The target is an N-acetyltransferase domain-containing protein from Maritalea.

Target sequence: MSFVVTFEIRRALVEDKPDIKGILLSTFTHTWKPQLNERGLAKAAHFEQRVDDYLDQYCSHIFVAAEGGKTIRMVHWFGDFVAALHVSQEAQGRGVGSALLCYAENEIRQAHDKVRLETDTFNTQSRAFYKKHGFEEIKQYPDEEWDSGLTTILLRKRLS

Starting minibinder sequence: MSEKDREKLEKAKKILEKAAEKLYKEKGESKEEYERKMKKIDEIFKELMKKPSMEGFSLEEVAREVGFSDSIAIRVEKILRGGEGIIDIN

Predicted structure:
Amino acid sequence: MSFVVTFEIRRALVEDKPDIKGILLSTFTHTWKPQLNERGLAKAAHFEQRVDDYLDQYCSHIFVAAEGGKTIRMVHWFGDFVAALHVSQEAQGRGVGSALLCYAENEIRQAHDKVRLETDTFNTQSRAFYKKHGFEEIKQYPDEEWDSGLTTILLRKRLS
Amino acid sequence: MSEKDREKLEKAKKILEKAAEKLYKEKGESKEEYERKMKKIDEIFKELMKKPSMEGFSLEEVAREVGFSDSIAIRVEKILRGGEGIIDIN
């Protein structure tokens, strides 16, 4: 069976920043914001500024899945850690996340024997996605960065 | 030990010192515990500087040995690898 791929994976460009920002803000609003306690929400008041600062510093380290001139998902990694893997709500379910993860893993394996990442216990869709891709949940700890009341999970996949 | 390795170890030591300072100044950790961590950090890094290389070095494991939480141990390793300021939501 042939798989039709309608998107391109490439390094992000400056002109991709607005789409990447939209992905990050949308993901925060729909996934994390509803789960935060009052302290987490207070810290989240600065989230858009953190995204702006992040993109000013890291845009050239981000890879995107692009379709018809629009960035539909992004991935960022450093060393053996995957930091972000997102798509717009309309792009979910088309294998875009899997393709970006595979791309990142292929780059990471050049220098590392494993891939690590974090998600949260409430995020059952993310946990199922990573389990499907061979990740193992290693340990859990409180989210001290945001003091959000959430529990963070460290996941690891060994690369051969 | 190479100059590059020595500089990376000095950077790693400063990252842990800043983490200990944050716990003390911002998160309510006692002065006694802060001083214990600072002493332990100094002791560990003196021994690391005697080694011929950084082979097997993990800031994450050093942080746990000093007594930092798992969350902080992972965070300091991310910072050493250049991950400060990264948006980390998966």

All structures and binding effects described here are predicted by computation and have not been measured in a laboratory.

## Position 69

The first mutant changes S to W at position 69, in a binder loop where the serine grazes the target's E144. What does a large aromatic ring do here?

It is predicted to destabilize the complex, so the starting design remains the running best. W69 finds no steady partner, and the binder's S71 loses its hydrogen bond to E144, suggesting that the bulk disturbs its neighbors.

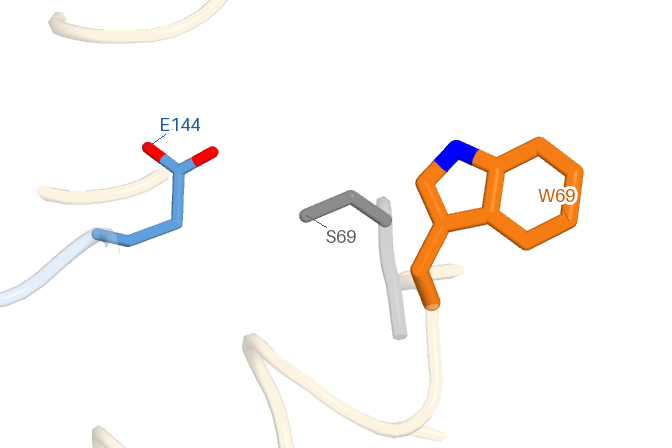
S to W at position 69 near the target's E144, with the old side chain gray, the new one orange and target residues blue. Only one of the repeated predictions is pictured each time, with dashes for its possible hydrogen bonds; a bond that most other predictions lack is treated as absent in the text.

## Position 85

The binder's loop residue G85 lightly brushes the target's Y54. How does G to Y at position 85 fare?

The swap is computed to be neutral and is set aside. Y85 does rest against the target's R50 and Y54, but added contact need not bring a gain.

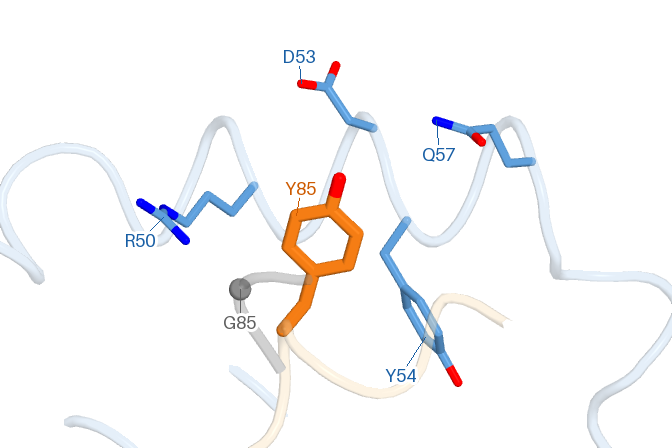
G to Y at position 85, with the old binder overlaid on the new pose, near the target's R50, D53, Y54 and Q57.

## Position 70

In the binder's fourth helix, D70 lies against the target's K139. What follows from D to N at position 70?

This swap is computed to be unfavorable and is dropped. N70 only skims K139. The looser contact may contribute, though it does not establish the cause.

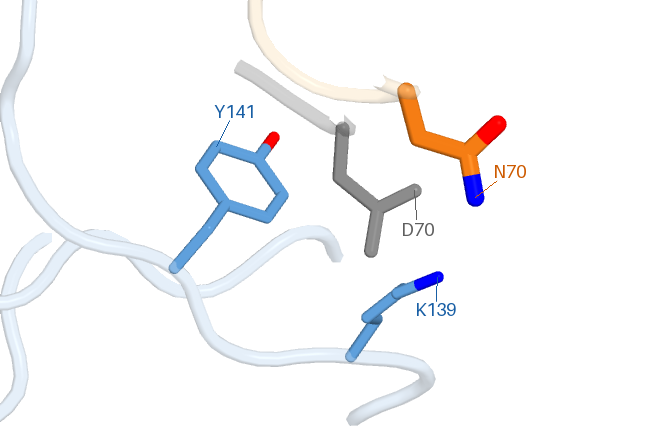
D to N at position 70, beside the target's K139 and Y141.

## Position 86

I86, in the binder's last loop, nestles against the target's Y58 and F78. Does rearranging its carbons, with I to L at position 86, matter?

Predicted stability hardly moves, and isoleucine stays. L86 leans on the target's A83 instead, perhaps trading one nonpolar contact for another.

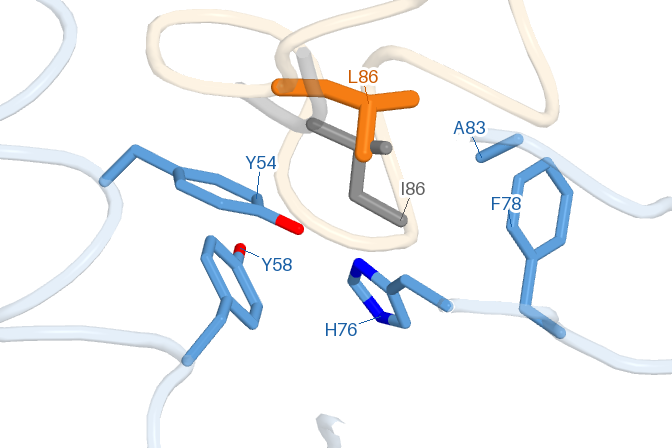
I to L at position 86, among the target's Y54, Y58, H76, F78 and A83.

## Position 82

The backbone of the binder's loop residue G82 hydrogen-bonds to the target's Y58. What happens with G to K at position 82?

The mutant is predicted to destabilize the complex greatly and is discarded. It cannot be placed reliably on the target. The loop may need glycine's small size or its freedom to adopt unusual backbone angles.

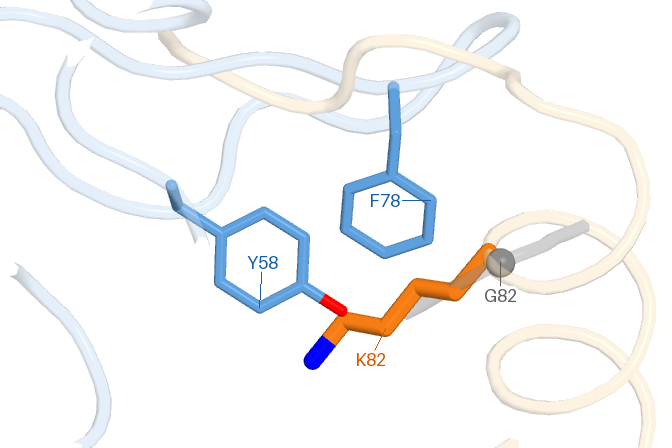
G to K at position 82, overlaid on the earlier pose near the target's Y58 and F78.

## Position 77

E77, in the binder's fourth helix, makes no lasting contact with the target. What comes of shortening it, with E to D at position 77?

The computed effect is negligible, and the running best stands. D77 keeps the charge and just reaches the target's R116, probably too lightly to matter.

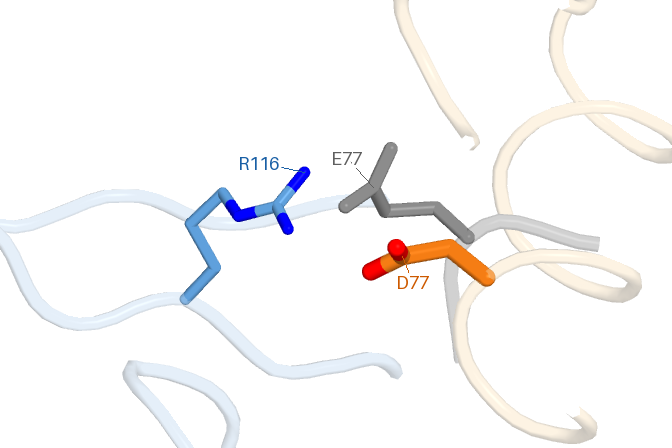
E to D at position 77, near the target's R116.

## Position 86 again

Next comes I to T at position 86, where the binder's isoleucine meets the target's Y58 and F78. How does a smaller, partly polar side chain compare?

It is computed to be neutral and is not kept. T86 retains both contacts and adds the target's Y54, so its similar branched shape may offset the polarity.

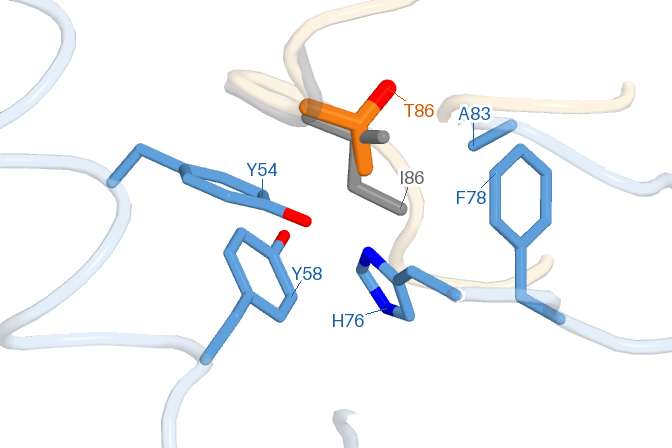
I to T at position 86, with the target's Y54, Y58, H76, F78 and A83.

## Position 90

The binder's last residue, N90, hydrogen-bonds to the backbone of the target's V82, A83, L85 and E118, uses its own backbone to bond with T119 and S126, and touches Y130. What does N to Y at position 90 do?

Predicted stability is about the same, and asparagine remains. Y90 gives up that network to lie against the target's V87 and S126, while the binder's I87 leaves the target's Y54. These contacts do not explain why so little changes.

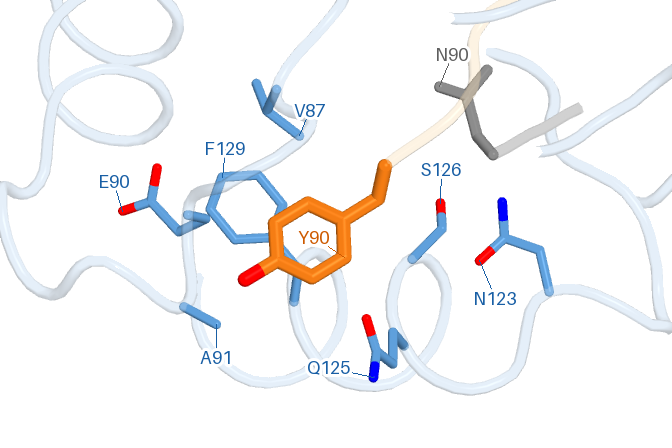
N to Y at position 90, with the old binder overlaid on the new pose, near target residues including V87, N123, S126 and F129.

## Position 60

In the binder's third helix, E60 forms a salt bridge with the target's R116. What is the effect of removing its charge, with E to Q at position 60?

The swap is computed to be neutral and is left behind. Q60 only brushes R116, and the binder's I74 slips off the target's F81. However, the binder's E77 takes over the salt bridge, which may compensate.

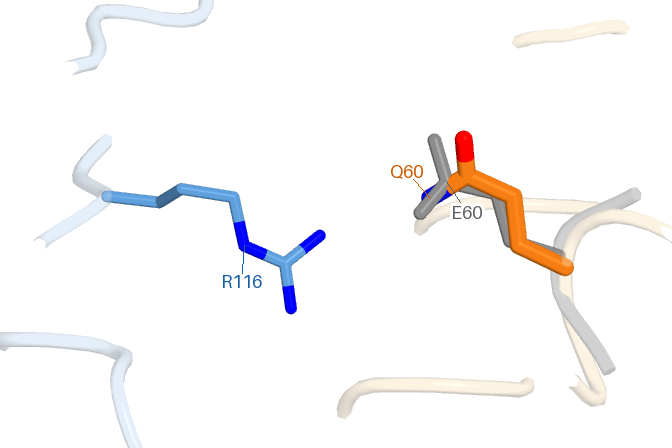
E to Q at position 60, beside the target's R116.

## Position 64

One helical turn along, the binder's R64 has no steady partner on the target. How does a charge reversal, R to E at position 64, turn out?

It is predicted to stabilize the complex greatly, and this mutant becomes the running best. Both E64 and the binder's E60 now form salt bridges with the target's K139. Replacing a positive charge near that lysine with a negative one probably drives the gain.

Elsewhere, the binder's R81 shifts from the target's F78 to F81, its N90 settles against A83, and its S71 loses the hydrogen bond to E144.

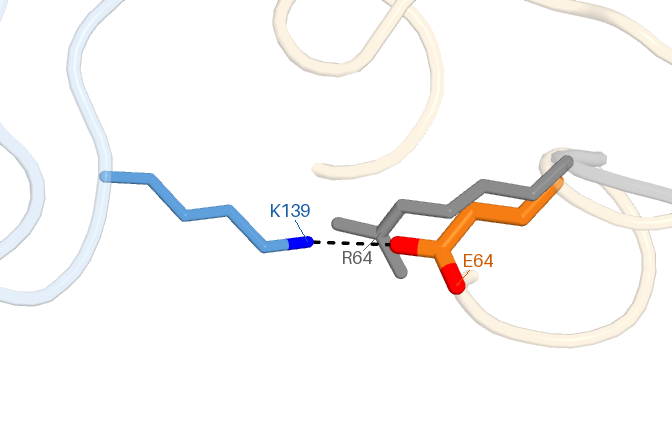
R to E at position 64, next to the target's K139.

## Position 60 again

With E64 in place, the binder's E60 pairs with both R116 and K139 of the target. What does E to H at position 60 bring?

The result is computed to be strongly unfavorable, so glutamate stays. H60 makes neither salt bridge and only grazes K139. Since glutamine was tolerated earlier, the cost may reflect histidine's shape or the additional bridge now at stake.

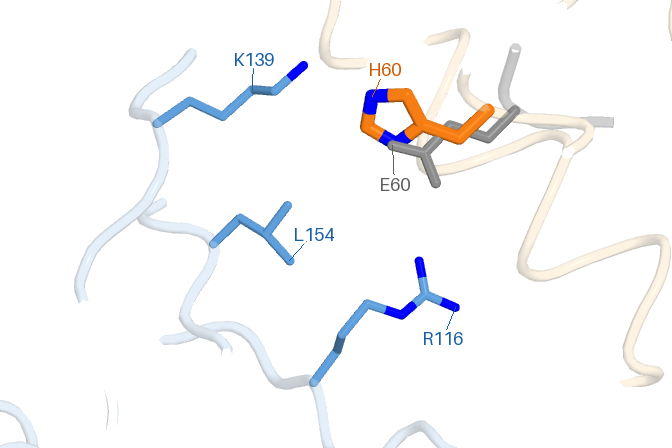
E to H at position 60, near the target's R116, K139 and L154.

## Position 61

The binder's neighboring helical residue, E61, has no regular contact with the target. Does E to K at position 61 make a difference?

Predicted stability is essentially unchanged, and the swap is not adopted. K61 also lacks a partner, so its charge is probably too distant to count.

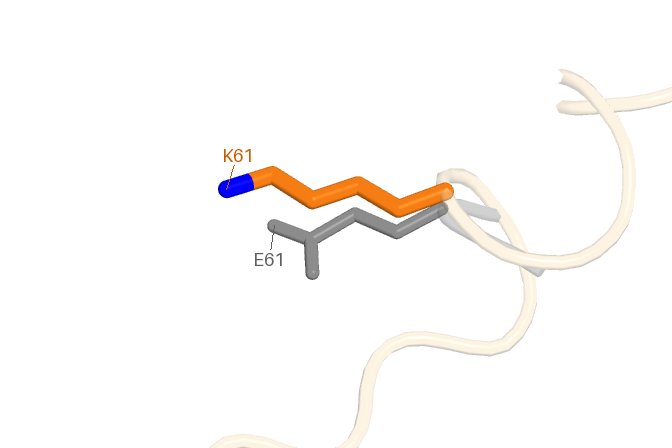
E to K at position 61, with no target residue close enough to draw.

## Another swap at position 86

In the running best, the binder's I86 sits among the target's Y54, Y58, H76 and F78. What happens with one carbon fewer, in I to V at position 86?

This swap is computed to be favorable and joins E64 in the running best. V86 touches the same four residues, although the binder's R81 loses a salt bridge to the target's D80 and its I89 leaves the target's H86.

Valine may fit because it is both compact and nonpolar, whereas leucine is larger and threonine more polar. Those two were tried before E64 arrived, so the comparison is tentative.

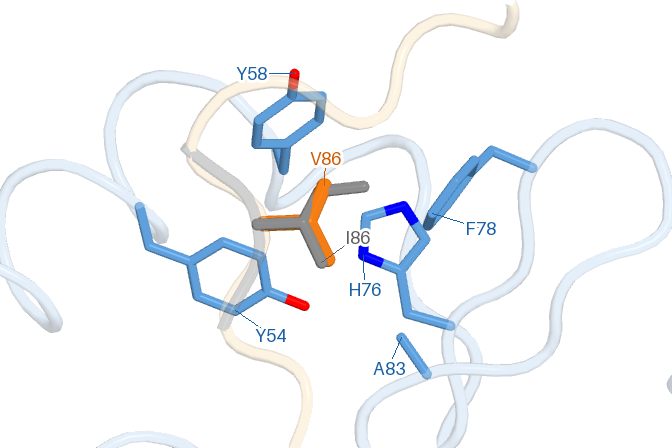
I to V at position 86, surrounded by the target's Y54, Y58, H76, F78 and A83.

## Position 81

At the end of the binder's fourth helix, R81 now only skims the target's F78 and G79. How does R to Q at position 81 fare?

It is predicted to stabilize the complex and is carried forward with E64 and V86. Q81 rests on the target's G79 and F81 and hydrogen-bonds to both the backbone and side chain of D80. The shorter amide, able to donate and accept hydrogen bonds, seems to suit this loop.

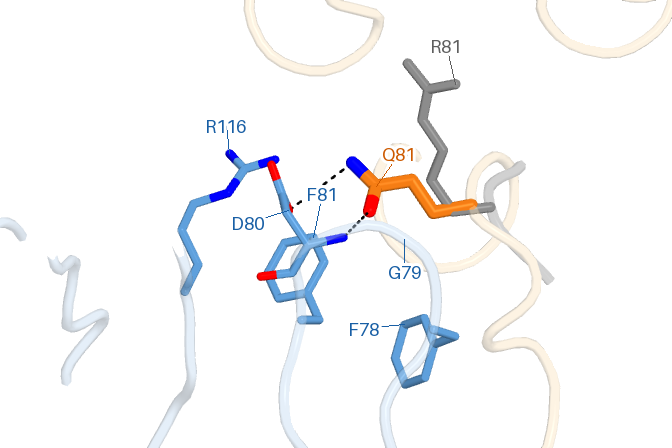
R to Q at position 81, near the target's F78, G79, D80, F81 and R116.

## Position 77 again

The binder's E77 now lies against the target's F81. What does E to W at position 77 do beside that ring?

The mutant is predicted to destabilize the complex and is dropped. W77 makes only glancing contact with the target's D80, F81 and R116. Among other shifts, the binder's Q81 leaves F81 and its N90 loses the bond to V82, although its S71 regains one to E144. Tryptophan may crowd a site that accepted a small acid.

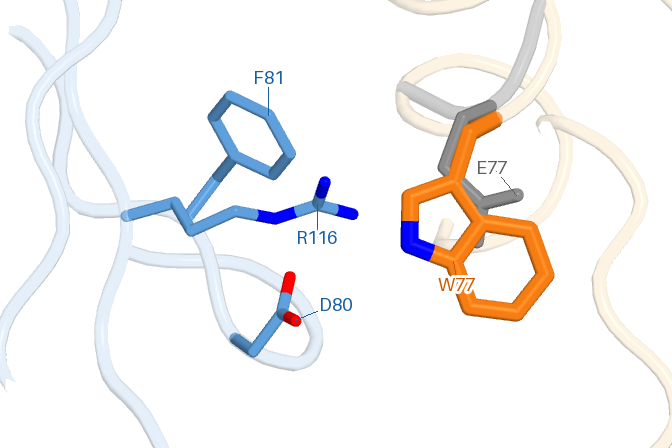
E to W at position 77, beside the target's D80, F81 and R116.

## Position 69 again

In the running best, the binder's S69 hydrogen-bonds to the target's E144. What follows from S to I at position 69?

The swap is computed to be highly unfavorable and is rejected, with no dependable binding arrangement emerging. Like tryptophan, isoleucine is bulkier than serine and lacks its hydroxyl, suggesting a preference for something small and polar.

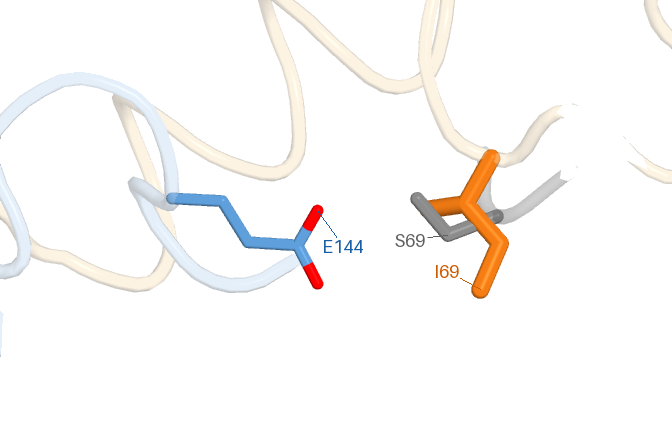
S to I at position 69, overlaid on the earlier pose near the target's E144.

## Position 70 again

The binder's D70 now forms a salt bridge with the target's K139 and touches Y141. How does D to S at position 70 compare?

The computed effect is neutral, and aspartate is retained. S70 keeps only the Y141 contact. The charge therefore seems dispensable here, perhaps because the binder's E60 and E64 now engage K139, as they did not when asparagine was tried.

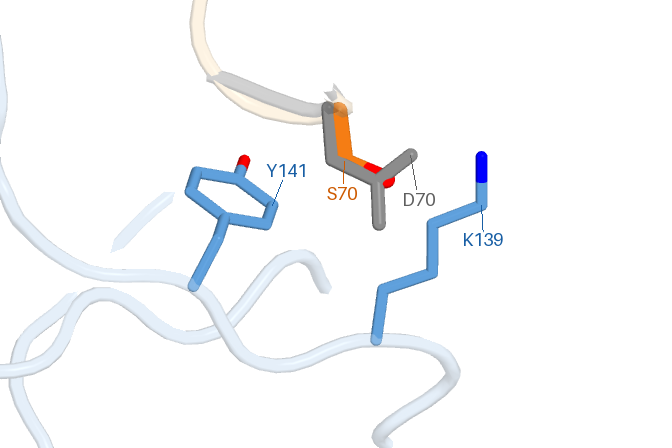
D to S at position 70, with the target's K139 and Y141.

## Position 83

The binder's loop residue G83 lightly touches the target's Y58 and F78. What comes of G to V at position 83?

A large destabilization of the complex is predicted, so glycine stays. V83 just brushes F78, and the binder's Q81 loses contact with the target's G79. A branched side chain probably distorts this turn.

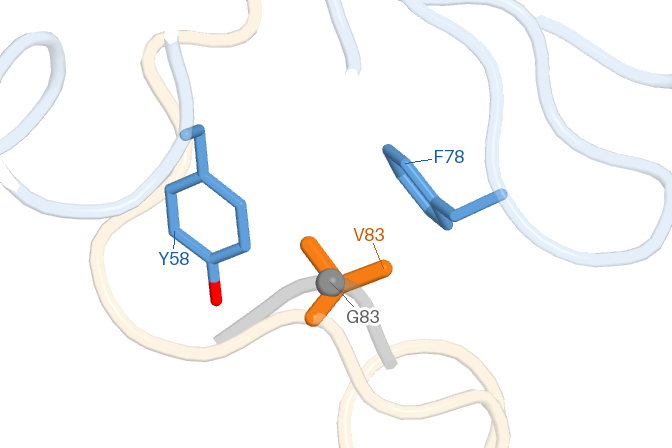
G to V at position 83, near the target's Y58 and F78.

## What the target wants

The best design overall combines R to E at position 64, R to Q at position 81 and I to V at position 86. It is computed to be far more favorable than the start, with a confidently modelled interface.

Final sequence: MSEKDREKLEKAKKILEKAAEKLYKEKGESKEEYERKMKKIDEIFKELMKKPSMEGFSLEEVAEEVGFSDSIAIRVEKILQGGEGVIDIN

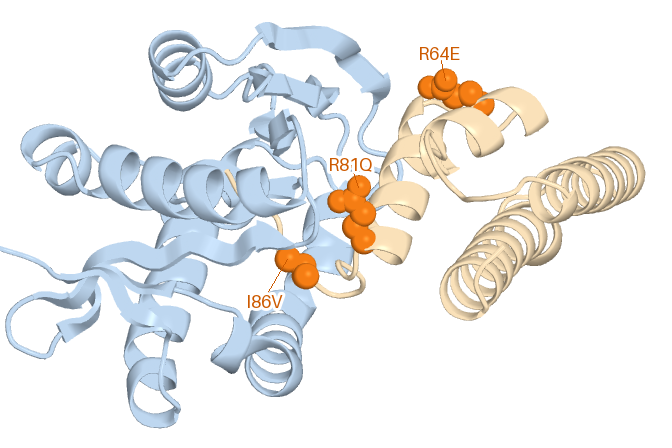
The final complex, with the target pale blue, the binder pale orange and the changed side chains as orange spheres.

The predictions favor glutamates at binder positions 60 and 64, facing the target's R116 and K139. They also favor glutamine at 81 for hydrogen bonds to the target's D80, and a compact nonpolar valine at 86 among its Y54, Y58, H76 and F78.

The binder's I74, K78 and I87 supply further contacts, though none was varied. I74 covers the target's F81, Y141 and L154, K78 pairs with E118, and I87 rests on F47, R50, V51 and Y54. The binder's N90 makes many hydrogen bonds, yet tyrosine is predicted to do about as well.

Elsewhere in the binder, the predictions favor keeping a small polar residue at 69 and glycines at 82 and 83. They argue against histidine at 60, a positive charge at 64, tryptophan at 77 and, at least in the starting design, asparagine at 70.